Scientist: The target is thiamine-phosphate synthase from Campylobacter jejuni subsp. jejuni serotype O:2: MKNKLDLSLYLVATKGSKSEECFLNTLENAIKGGVSIIQLREKELNAREFYKLGLKVQKLCKSYKIPFLINDRVDIALALDADGVHLGQEDLEAKLARKLLGDEKIIGLSLKKLEQLEFIQGVNYLGCGAIKATPTKESSLLSLELLSQICDKSPIGVVAIGGIDKEALVELKGINLSGVAVVRAIMDAKDAFLAAKELKRKIYENLSLK

The starting design is an 88-residue minibinder: SRRERALRRLKGFLELIRELPPESSLDSVDFFKAVFKEILGEDYERDKEKFEEFFSTLGDLVNAYRRGDEEEARRLVERAREILRELS

Computed backbone of the complex, before any changes:
Amino acid sequence: MKNKLDLSLYLVATKGSKSEECFLNTLENAIKGGVSIIQLREKELNAREFYKLGLKVQKLCKSYKIPFLINDRVDIALALDADGVHLGQEDLEAKLARKLLGDEKIIGLSLKKLEQLEFIQGVNYLGCGAIKATPTKESSLLSLELLSQICDKSPIGVVAIGGIDKEALVELKGINLSGVAVVRAIMDAKDAFLAAKELKRKIYENLSLK
Amino acid sequence: SRRERALRRLKGFLELIRELPPESSLDSVDFFKAVFKEILGEDYERDKEKFEEFFSTLGDLVNAYRRGDEEEARRLVERAREILRELS
């Protein structure tokens, strides 16, 4: 088994309308504020655009020793030699992704149902959500009861995602999470450093991370 | 080494082509060629004929899958694997 991942404050990042400089600056400030792992998520870029942006994000993450993952696109992760991927249930099977990426890469998997725990061979962590409605992603809500059941039964770390802000962290108290993933709470913040720092503090105040 | 890591990633890409819908894979072959030509630099140029054959074989493999030509696809997979072994 590889070293345990620090999933405590997981940033899922999309450049969107930001300039590249603003985007990279936001990511760097978020890292300095306490982000422990970054996933780049780009649904609208072609392969060359995604790869070129990925190189710059990867360089930043390496300079701070932050794991850098690619959302969905195993081909882009191979082209970048990224630290890993995060997959949904409609993406390449996790078992196959493990075979293609080798034993050292990180594989995350989105999970919405208890029975999906039967199919996590080769997976390093689970992402479970959405916890609250979010305008940026069309997703059904996951009840806190189901989230708790998944966390209690999962043999690997679970990260809560979807609509998470400082207020949502109180509702997660007592659930056996390994961390939380955020998007807009950091990416849309006026000051990404302070947003990340405050989120990190609230995580430790409200969660008993596993 | 950089060369060993690059060849492992190309092996991973070959196996990924076998799993993806062929409609999306041809642009990926050209993209990967451009990326790995840049990454390998002089290493690519020293073995240019074999690297060019590898990527041409991948293009032919994608087209064989699009035609449903399973026998040709199997032959092309084995040829691509052989080329990678020769480059190792």

All structures and outcomes here are computed rather than measured, so real binding may differ.

The first design gives the binder glutamate in place of Ser24 and methionine in place of Phe32. Is predicted binding up, down or flat?

Colleague: Up, so this becomes the incumbent. Both replacements sit in helix 2, where position 24 makes no lasting target contact either way. Phe32 lies against the target's Asp75, Leu78 and Ala79; Met32 keeps the latter two. The binder's Ser28 now hydrogen-bonds to Asp75, and its Val35 reaches Ala79. Flexible methionine may let the helix settle better, though neither replacement is tested alone.

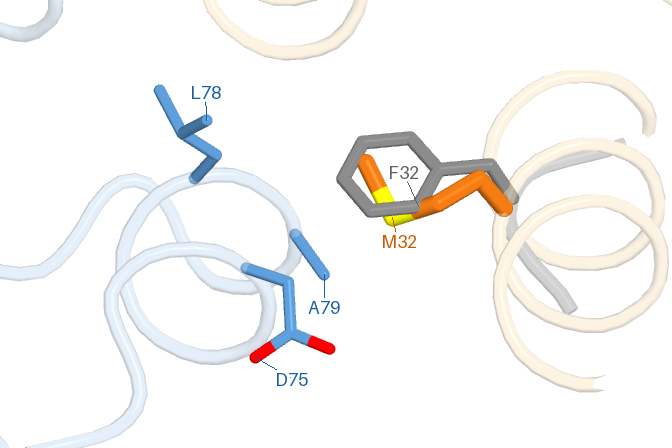
Methionine in place of Phe32 near target Asp75, Leu78 and Ala79, with the old side chain gray, the new one orange and target residues blue. Each close-up shows one of several predicted models, with close polar atoms joined by dashes; a bond that most other predictions lack is treated as absent in the text.

Scientist: Would lysine in place of Gly12 and glutamine in place of Ser28 help or hurt the interaction?

Colleague: Hurt, by the prediction, so the incumbent stays. In helix 1, Gly12 only grazes the target's Leu78 and Leu100; lysine rests on both and hydrogen-bonds to the backbone of Leu101. Gln28 preserves the bond to target Asp75. However, binder Leu16 loses target Leu92, and binder Val35 loses target Ala79.

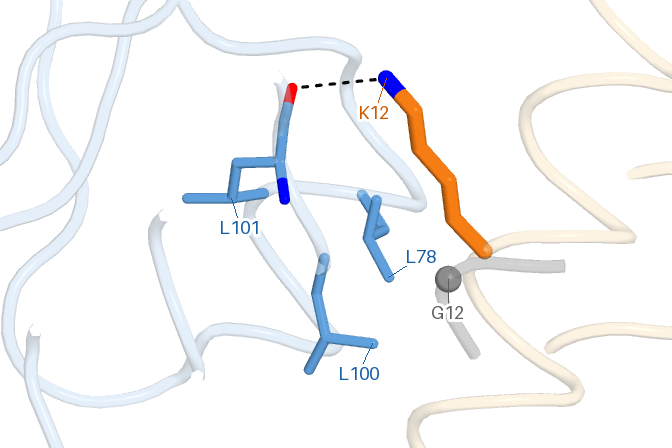
Lysine in place of Gly12, beside target Leu78, Leu100 and Leu101.

Scientist: Would tyrosine in place of both Arg9 and Leu16, with arginine in place of Ser28, make the binder better?

Colleague: Probably not; it looks far worse in the model, and docks differently. Tyr9 trades arginine's hydrogen bonds to the target backbone at Leu78 and Ala79 for bonds to Asp72. Tyr16 moves from the target patch around Val74 and Leu100 to the one around Tyr51 and Ile76, while Arg28 bonds to the target's Ala79 backbone instead of Asp75. The original arrangement apparently cannot accommodate this combination.

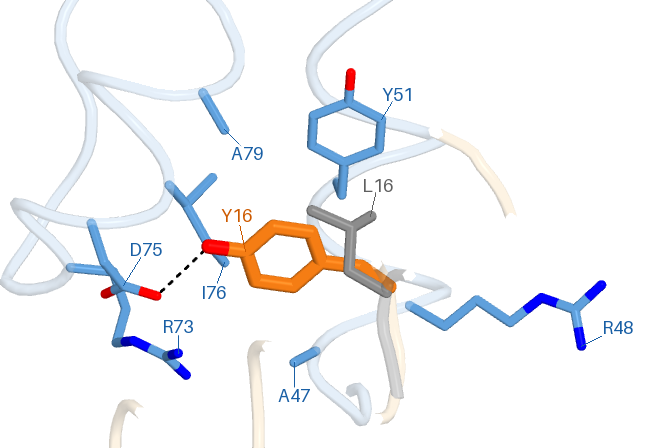
Tyrosine in place of Leu16 near target Tyr51, Asp75 and Ile76, with the old binder overlaid on the new pose.

Scientist: With lysine in place of both Gly12 and Arg46, does the binder hold on more tightly?

Colleague: Seemingly not; its predicted grip stays similar, and neither replacement is kept. Lys12 again reaches the target's Leu78, Leu100 and Leu101, while position 46 in helix 3 has no steady contact. Binder Glu38 gains a salt bridge to target Arg48, perhaps offsetting the same losses at binder Leu16 and Val35 seen earlier.

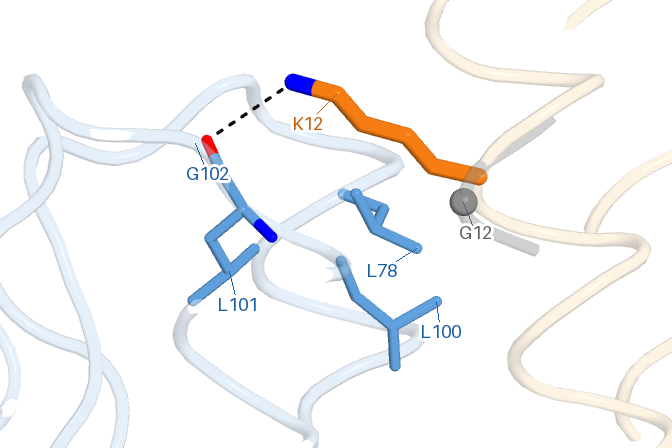
Lysine in place of Gly12, with target Leu78, Leu100, Leu101 and Gly102.

Scientist: In what direction, if any, would isoleucine in place of Val35 and leucine in place of Val62 move binding?

Colleague: Sharply downward, in the prediction. Val35 touches the target's Tyr51 and Ala79, whereas the larger isoleucine touches only Tyr51. Position 62 in helix 3 stays off the interface. Extra bulk could disturb either the interface or the binder's own packing, but the small contact change hardly explains such a fall.

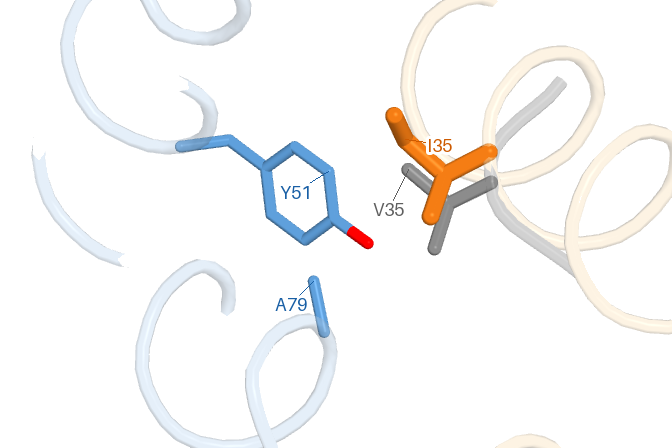
Isoleucine in place of Val35, near target Tyr51 and Ala79.

Scientist: Take methionine in place of Arg9, lysine in place of Gly12 and alanine in place of Val35. Better, worse or a tie?

Colleague: Worse, as modelled. Met9 still meets target Asp81, but its side chain cannot donate arginine's hydrogen bonds. Lys12 lies against target Leu78 and Leu100, bonding to the latter's backbone, and Ala35 keeps only target Tyr51. A new salt bridge from binder Glu24 to target Arg73 does not rescue the design.

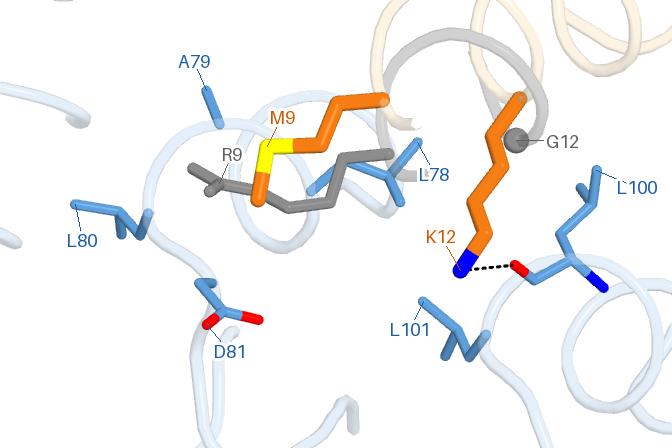
Methionine in place of Arg9 and lysine in place of Gly12, near target Leu78, Ala79, Asp81 and Leu100.

Scientist: Up, down or flat: binding with tyrosine in place of Arg9, isoleucine in place of Leu16 and arginine in place of Phe31?

Colleague: Predicted to be far down, with no reliable pose from which to read contacts. In the incumbent, Phe31 nestles among the target's Ala47, Arg48, Tyr51, Ile76 and Ala79. Arginine would bring positive charge to a largely nonpolar patch beside another arginine, although losing the binder's Arg9 and Leu16 could matter as much.

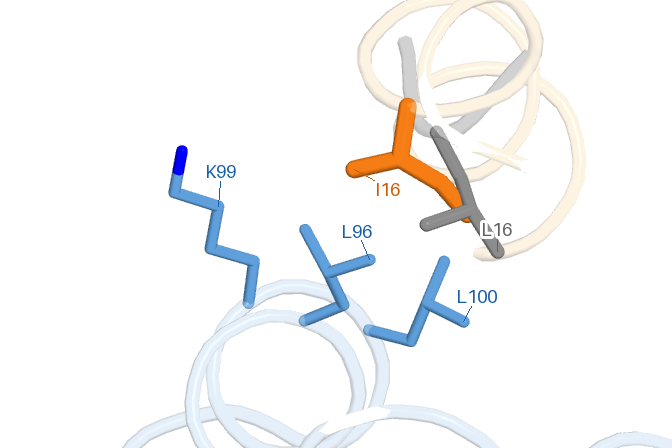
Isoleucine in place of Leu16, with target Leu96, Lys99 and Leu100 and the old binder overlaid on the new pose.

Scientist: Would valine in place of Arg9 and tyrosine in place of Phe13 help or hurt?

Colleague: Hurt badly, the model suggests. Val9 touches target Leu78 but gives up the backbone hydrogen bonds, while Tyr13 meets target Asp75 as phenylalanine does. The binder's Arg5 steps in, bonding to Leu78's backbone and pairing with target Asp81. Yet binder Glu15, Leu16 and Met32 all lose some packing, hinting at a poorer overall fit.

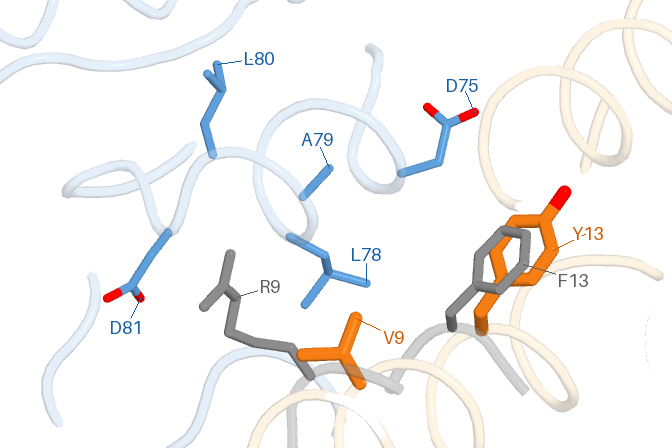
Valine in place of Arg9 and tyrosine in place of Phe13, near target Asp75, Leu78, Ala79 and Asp81.

Scientist: Would glutamate in place of Phe13 and tryptophan in place of Leu16 improve the binder?

Colleague: Probably not; the prediction is far worse, and the binder's placement is uncertain. Glutamate might be repelled by target Asp75, which Phe13 touches, and tryptophan may be too large for leucine's site by target Val74 and Leu100.

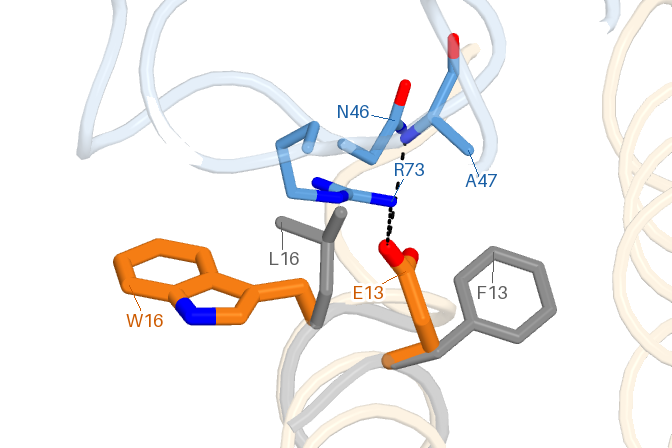
Tryptophan in place of Leu16 and glutamate in place of Phe13, with target Asn46, Ala47 and Arg73 and the old binder overlaid on the new pose.

Scientist: Does a design with methionine in place of Gly12, alanine in place of Val35 and tryptophan in place of Tyr44 hold on more tightly?

Colleague: Seemingly yes, by the prediction, and it becomes the incumbent. Met12 lays a nonpolar chain against target Leu78 and Leu100, which glycine scarcely reaches. Ala35 keeps target Tyr51 but loses Ala79, which binder Phe36 now touches, and binder Met32 gains target Asp75. Position 44 in helix 3 has no stable contact before or after. Filling the gap at position 12 while trimming position 35 plausibly improves the fit, but the credit belongs to the combination.

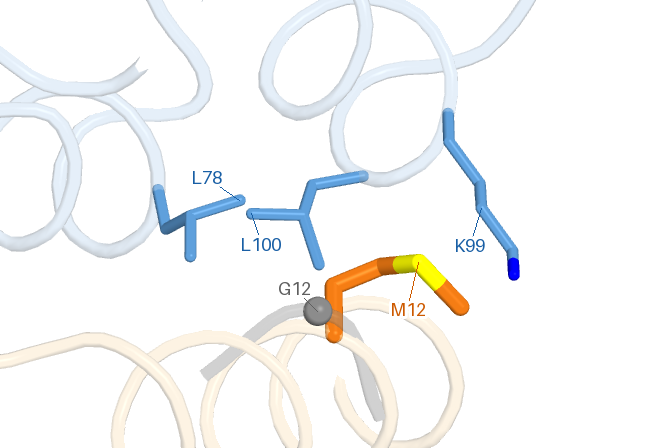
Methionine in place of Gly12, beside target Leu78, Lys99 and Leu100.

Scientist: Which way, if any, would valine in place of Glu19 and glycine in place of Leu26 move binding?

Colleague: Neither way; computed binding stays about level, and the incumbent stands. In helix 1, Glu19 touches target Leu92 and Leu96, while the shorter valine reaches only Leu92. Position 26 makes no regular target contact, though glycine might loosen helix 2.

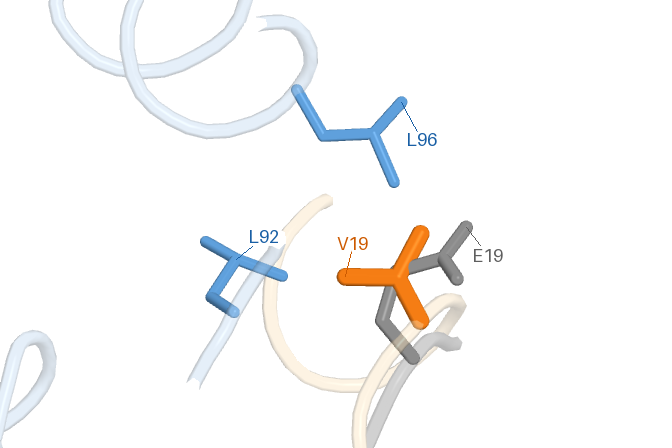
Valine in place of Glu19, near target Leu92 and Leu96.

Scientist: How would you tag lysine in place of Arg9, aspartate in place of Met12 and leucine in place of Ile39: better, worse or tie?

Colleague: Worse by a wide predicted margin, with no trustworthy pose. Aspartate would put a charge against target Leu78 and Leu100, and lysine may not reproduce the bonds of arginine's forked tip. Ile39 only brushes target Tyr51 and Ala79, so its part is unclear.

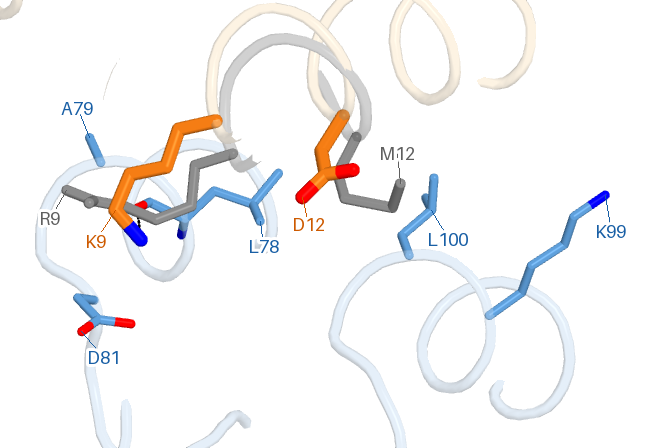
Lysine in place of Arg9 and aspartate in place of Met12, with target Leu78, Ala79, Asp81 and Leu100.

Scientist: Is binding up, down or flat with tryptophan in place of Glu15 and isoleucine in place of Glu19?

Colleague: Down steeply, as computed. Trp15 keeps target Leu100 and adds Leu96 and Lys99, while Ile19 retains target Leu92 and Leu96. Elsewhere, binder Arg9 adds packing against target Leu78, but binder Phe13 and Phe36 lose target Asp75 and Ala79, respectively. Bulk on this stretch of helix 1 may unsettle the rest of the interface.

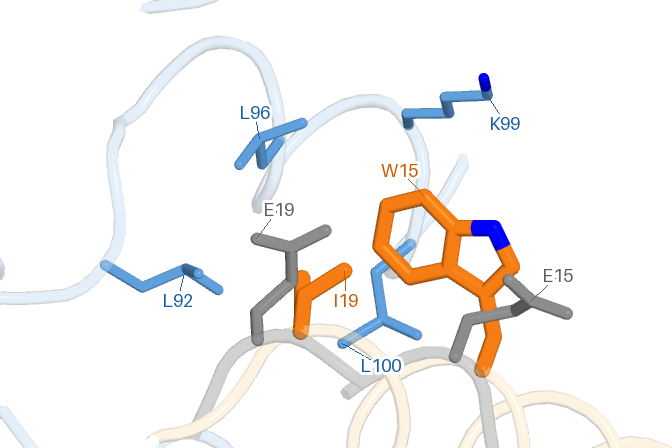
Tryptophan in place of Glu15 and isoleucine in place of Glu19, near target Leu92, Leu96, Lys99 and Leu100.

Scientist: Would methionine in place of Leu16 and isoleucine in place of Ala35 help or hurt?

Colleague: They are expected to hurt greatly. Met16 keeps target Val74, Asp75 and Leu100, and Ile35 keeps target Tyr51. But binder Phe13 and Met32 lose Asp75, and binder Glu19 loses target Leu92. Both designs with Ile35 fare far worse, suggesting crowding there, though each carries another replacement.

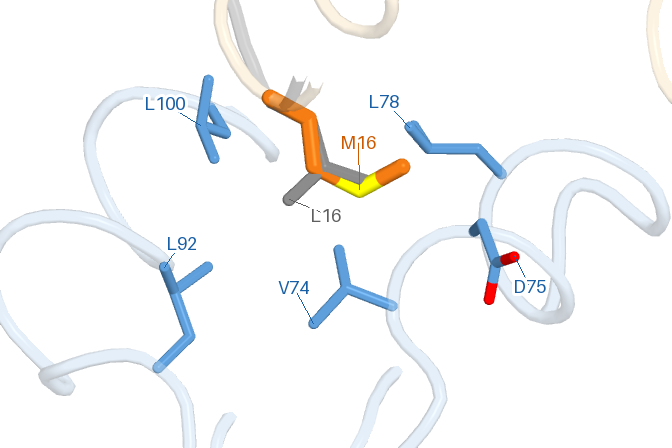
Methionine in place of Leu16, among target Val74, Asp75, Leu78, Leu92 and Leu100.

Scientist: Would valine in place of Glu19 and serine in place of Asp27 make a better binder?

Colleague: Probably, yes, though the predicted gain is slight. This becomes the incumbent. Val19 here touches both target Leu92 and Leu96, as glutamate does, and its nonpolar chain may suit them better. Position 27 in helix 2 has no persistent contact, and binder Met12 loses target Leu100. Since Val19 only ties when paired with Gly26, its partner replacement seems to matter.

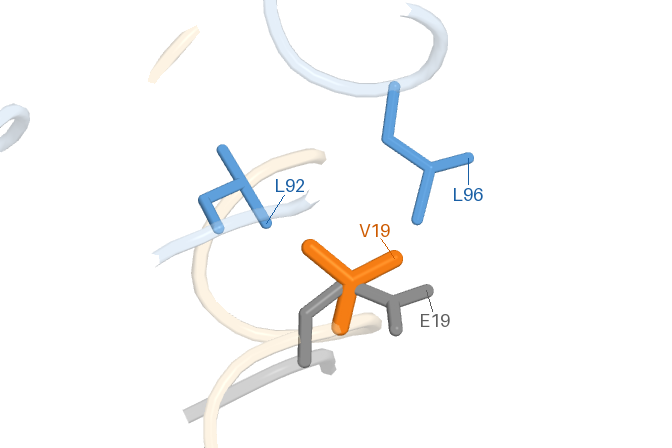
Valine in place of Glu19, beside target Leu92 and Leu96.

Scientist: With methionine in place of Arg9 and lysine in place of Met12, is the hold any tighter?

Colleague: Seemingly not; the modelled grip loosens. Met9 loses the backbone hydrogen bonds and merely skims target Leu78 and Asp81. Lys12 keeps Leu78, adds target Leu100 and bonds to Leu101's backbone, while binder Arg5 forms a salt bridge with Asp81. Those gains apparently cannot cover what is lost.

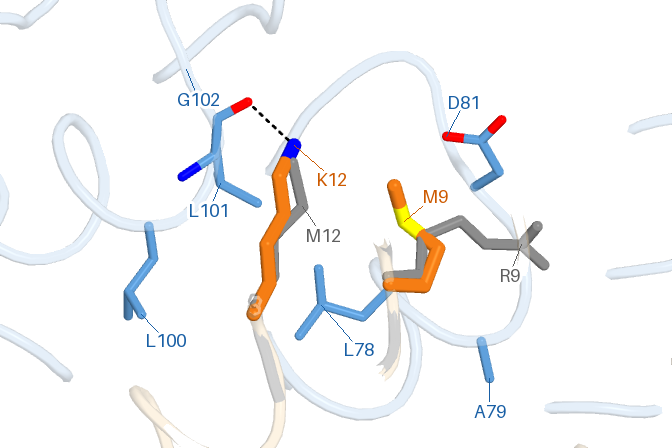
Lysine in place of Met12 and methionine in place of Arg9, near target Leu78, Asp81, Leu100 and Leu101.

Scientist: In what direction, if any, would binding move with glutamine in place of Ser28, glutamate in place of Phe31 and isoleucine in place of Phe36?

Colleague: Far downward in the prediction, without a dependable pose. The incumbent uses Ser28 to bond to target Asp75, Phe36 to touch target Ala79, and Phe31 to cover the target patch around Tyr51. Exchanging that last ring for a charge is a likely cause, though it is not isolated.

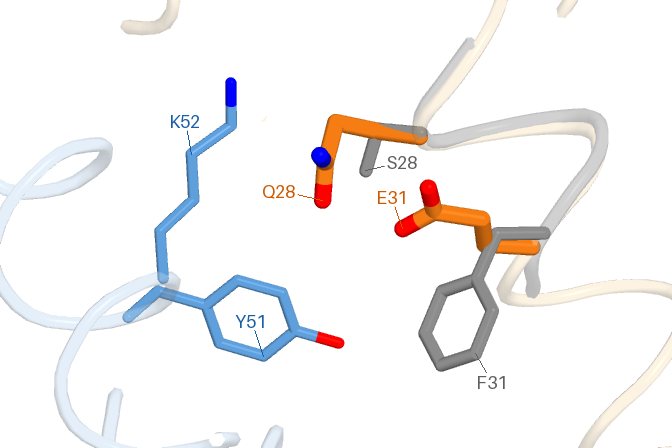
Glutamate in place of Phe31 and glutamine in place of Ser28, with target Tyr51 and Lys52 and the old binder overlaid on the new pose.

Scientist: Which design comes out best overall?

Colleague: The incumbent carrying Met12, Val19, Glu24, Ser27, Met32, Ala35 and Trp44. It is predicted to be far better than the start, with a confidently modelled interface: SRRERALRRLKMFLELIRVLPPEESLSSVDFMKAAFKEILGEDWERDKEKFEEFFSTLGDLVNAYRRGDEEEARRLVERAREILRELS

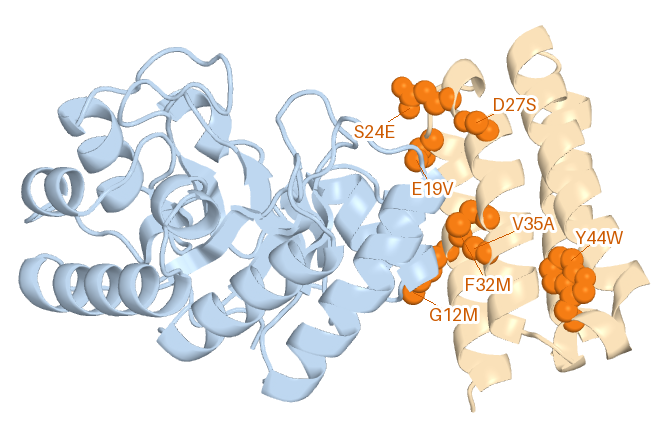
The final complex, with the target pale blue, the binder pale orange and side chains that differ from the start as orange spheres.

Scientist: So what does this target want from a binder?

Colleague: The predictions favor two helices covering a mostly nonpolar surface, secured by hydrogen bonds. On helix 1, that means Arg9 for the target backbone at Leu78 and Ala79, Met12 against target Leu78, and Leu16 against target Val74, Asp75 and Leu100, with at most a slight preference for Val19. On helix 2, it means Phe31 by target Tyr51 and Ile76, Ser28 bonding to target Asp75, flexible Met32 and aromatic Phe36 over target Ala79, and a small residue at position 35.

They disfavor replacing Arg9 or Leu16, putting charge at positions 13 or 31, and using aspartate at 12, tryptophan at 15 or isoleucine at 35. These lessons are inferred from combined replacements. Extra contacts alone are a poor guide: lysine at 12 repeatedly adds them, yet no design carrying it is predicted to bind better.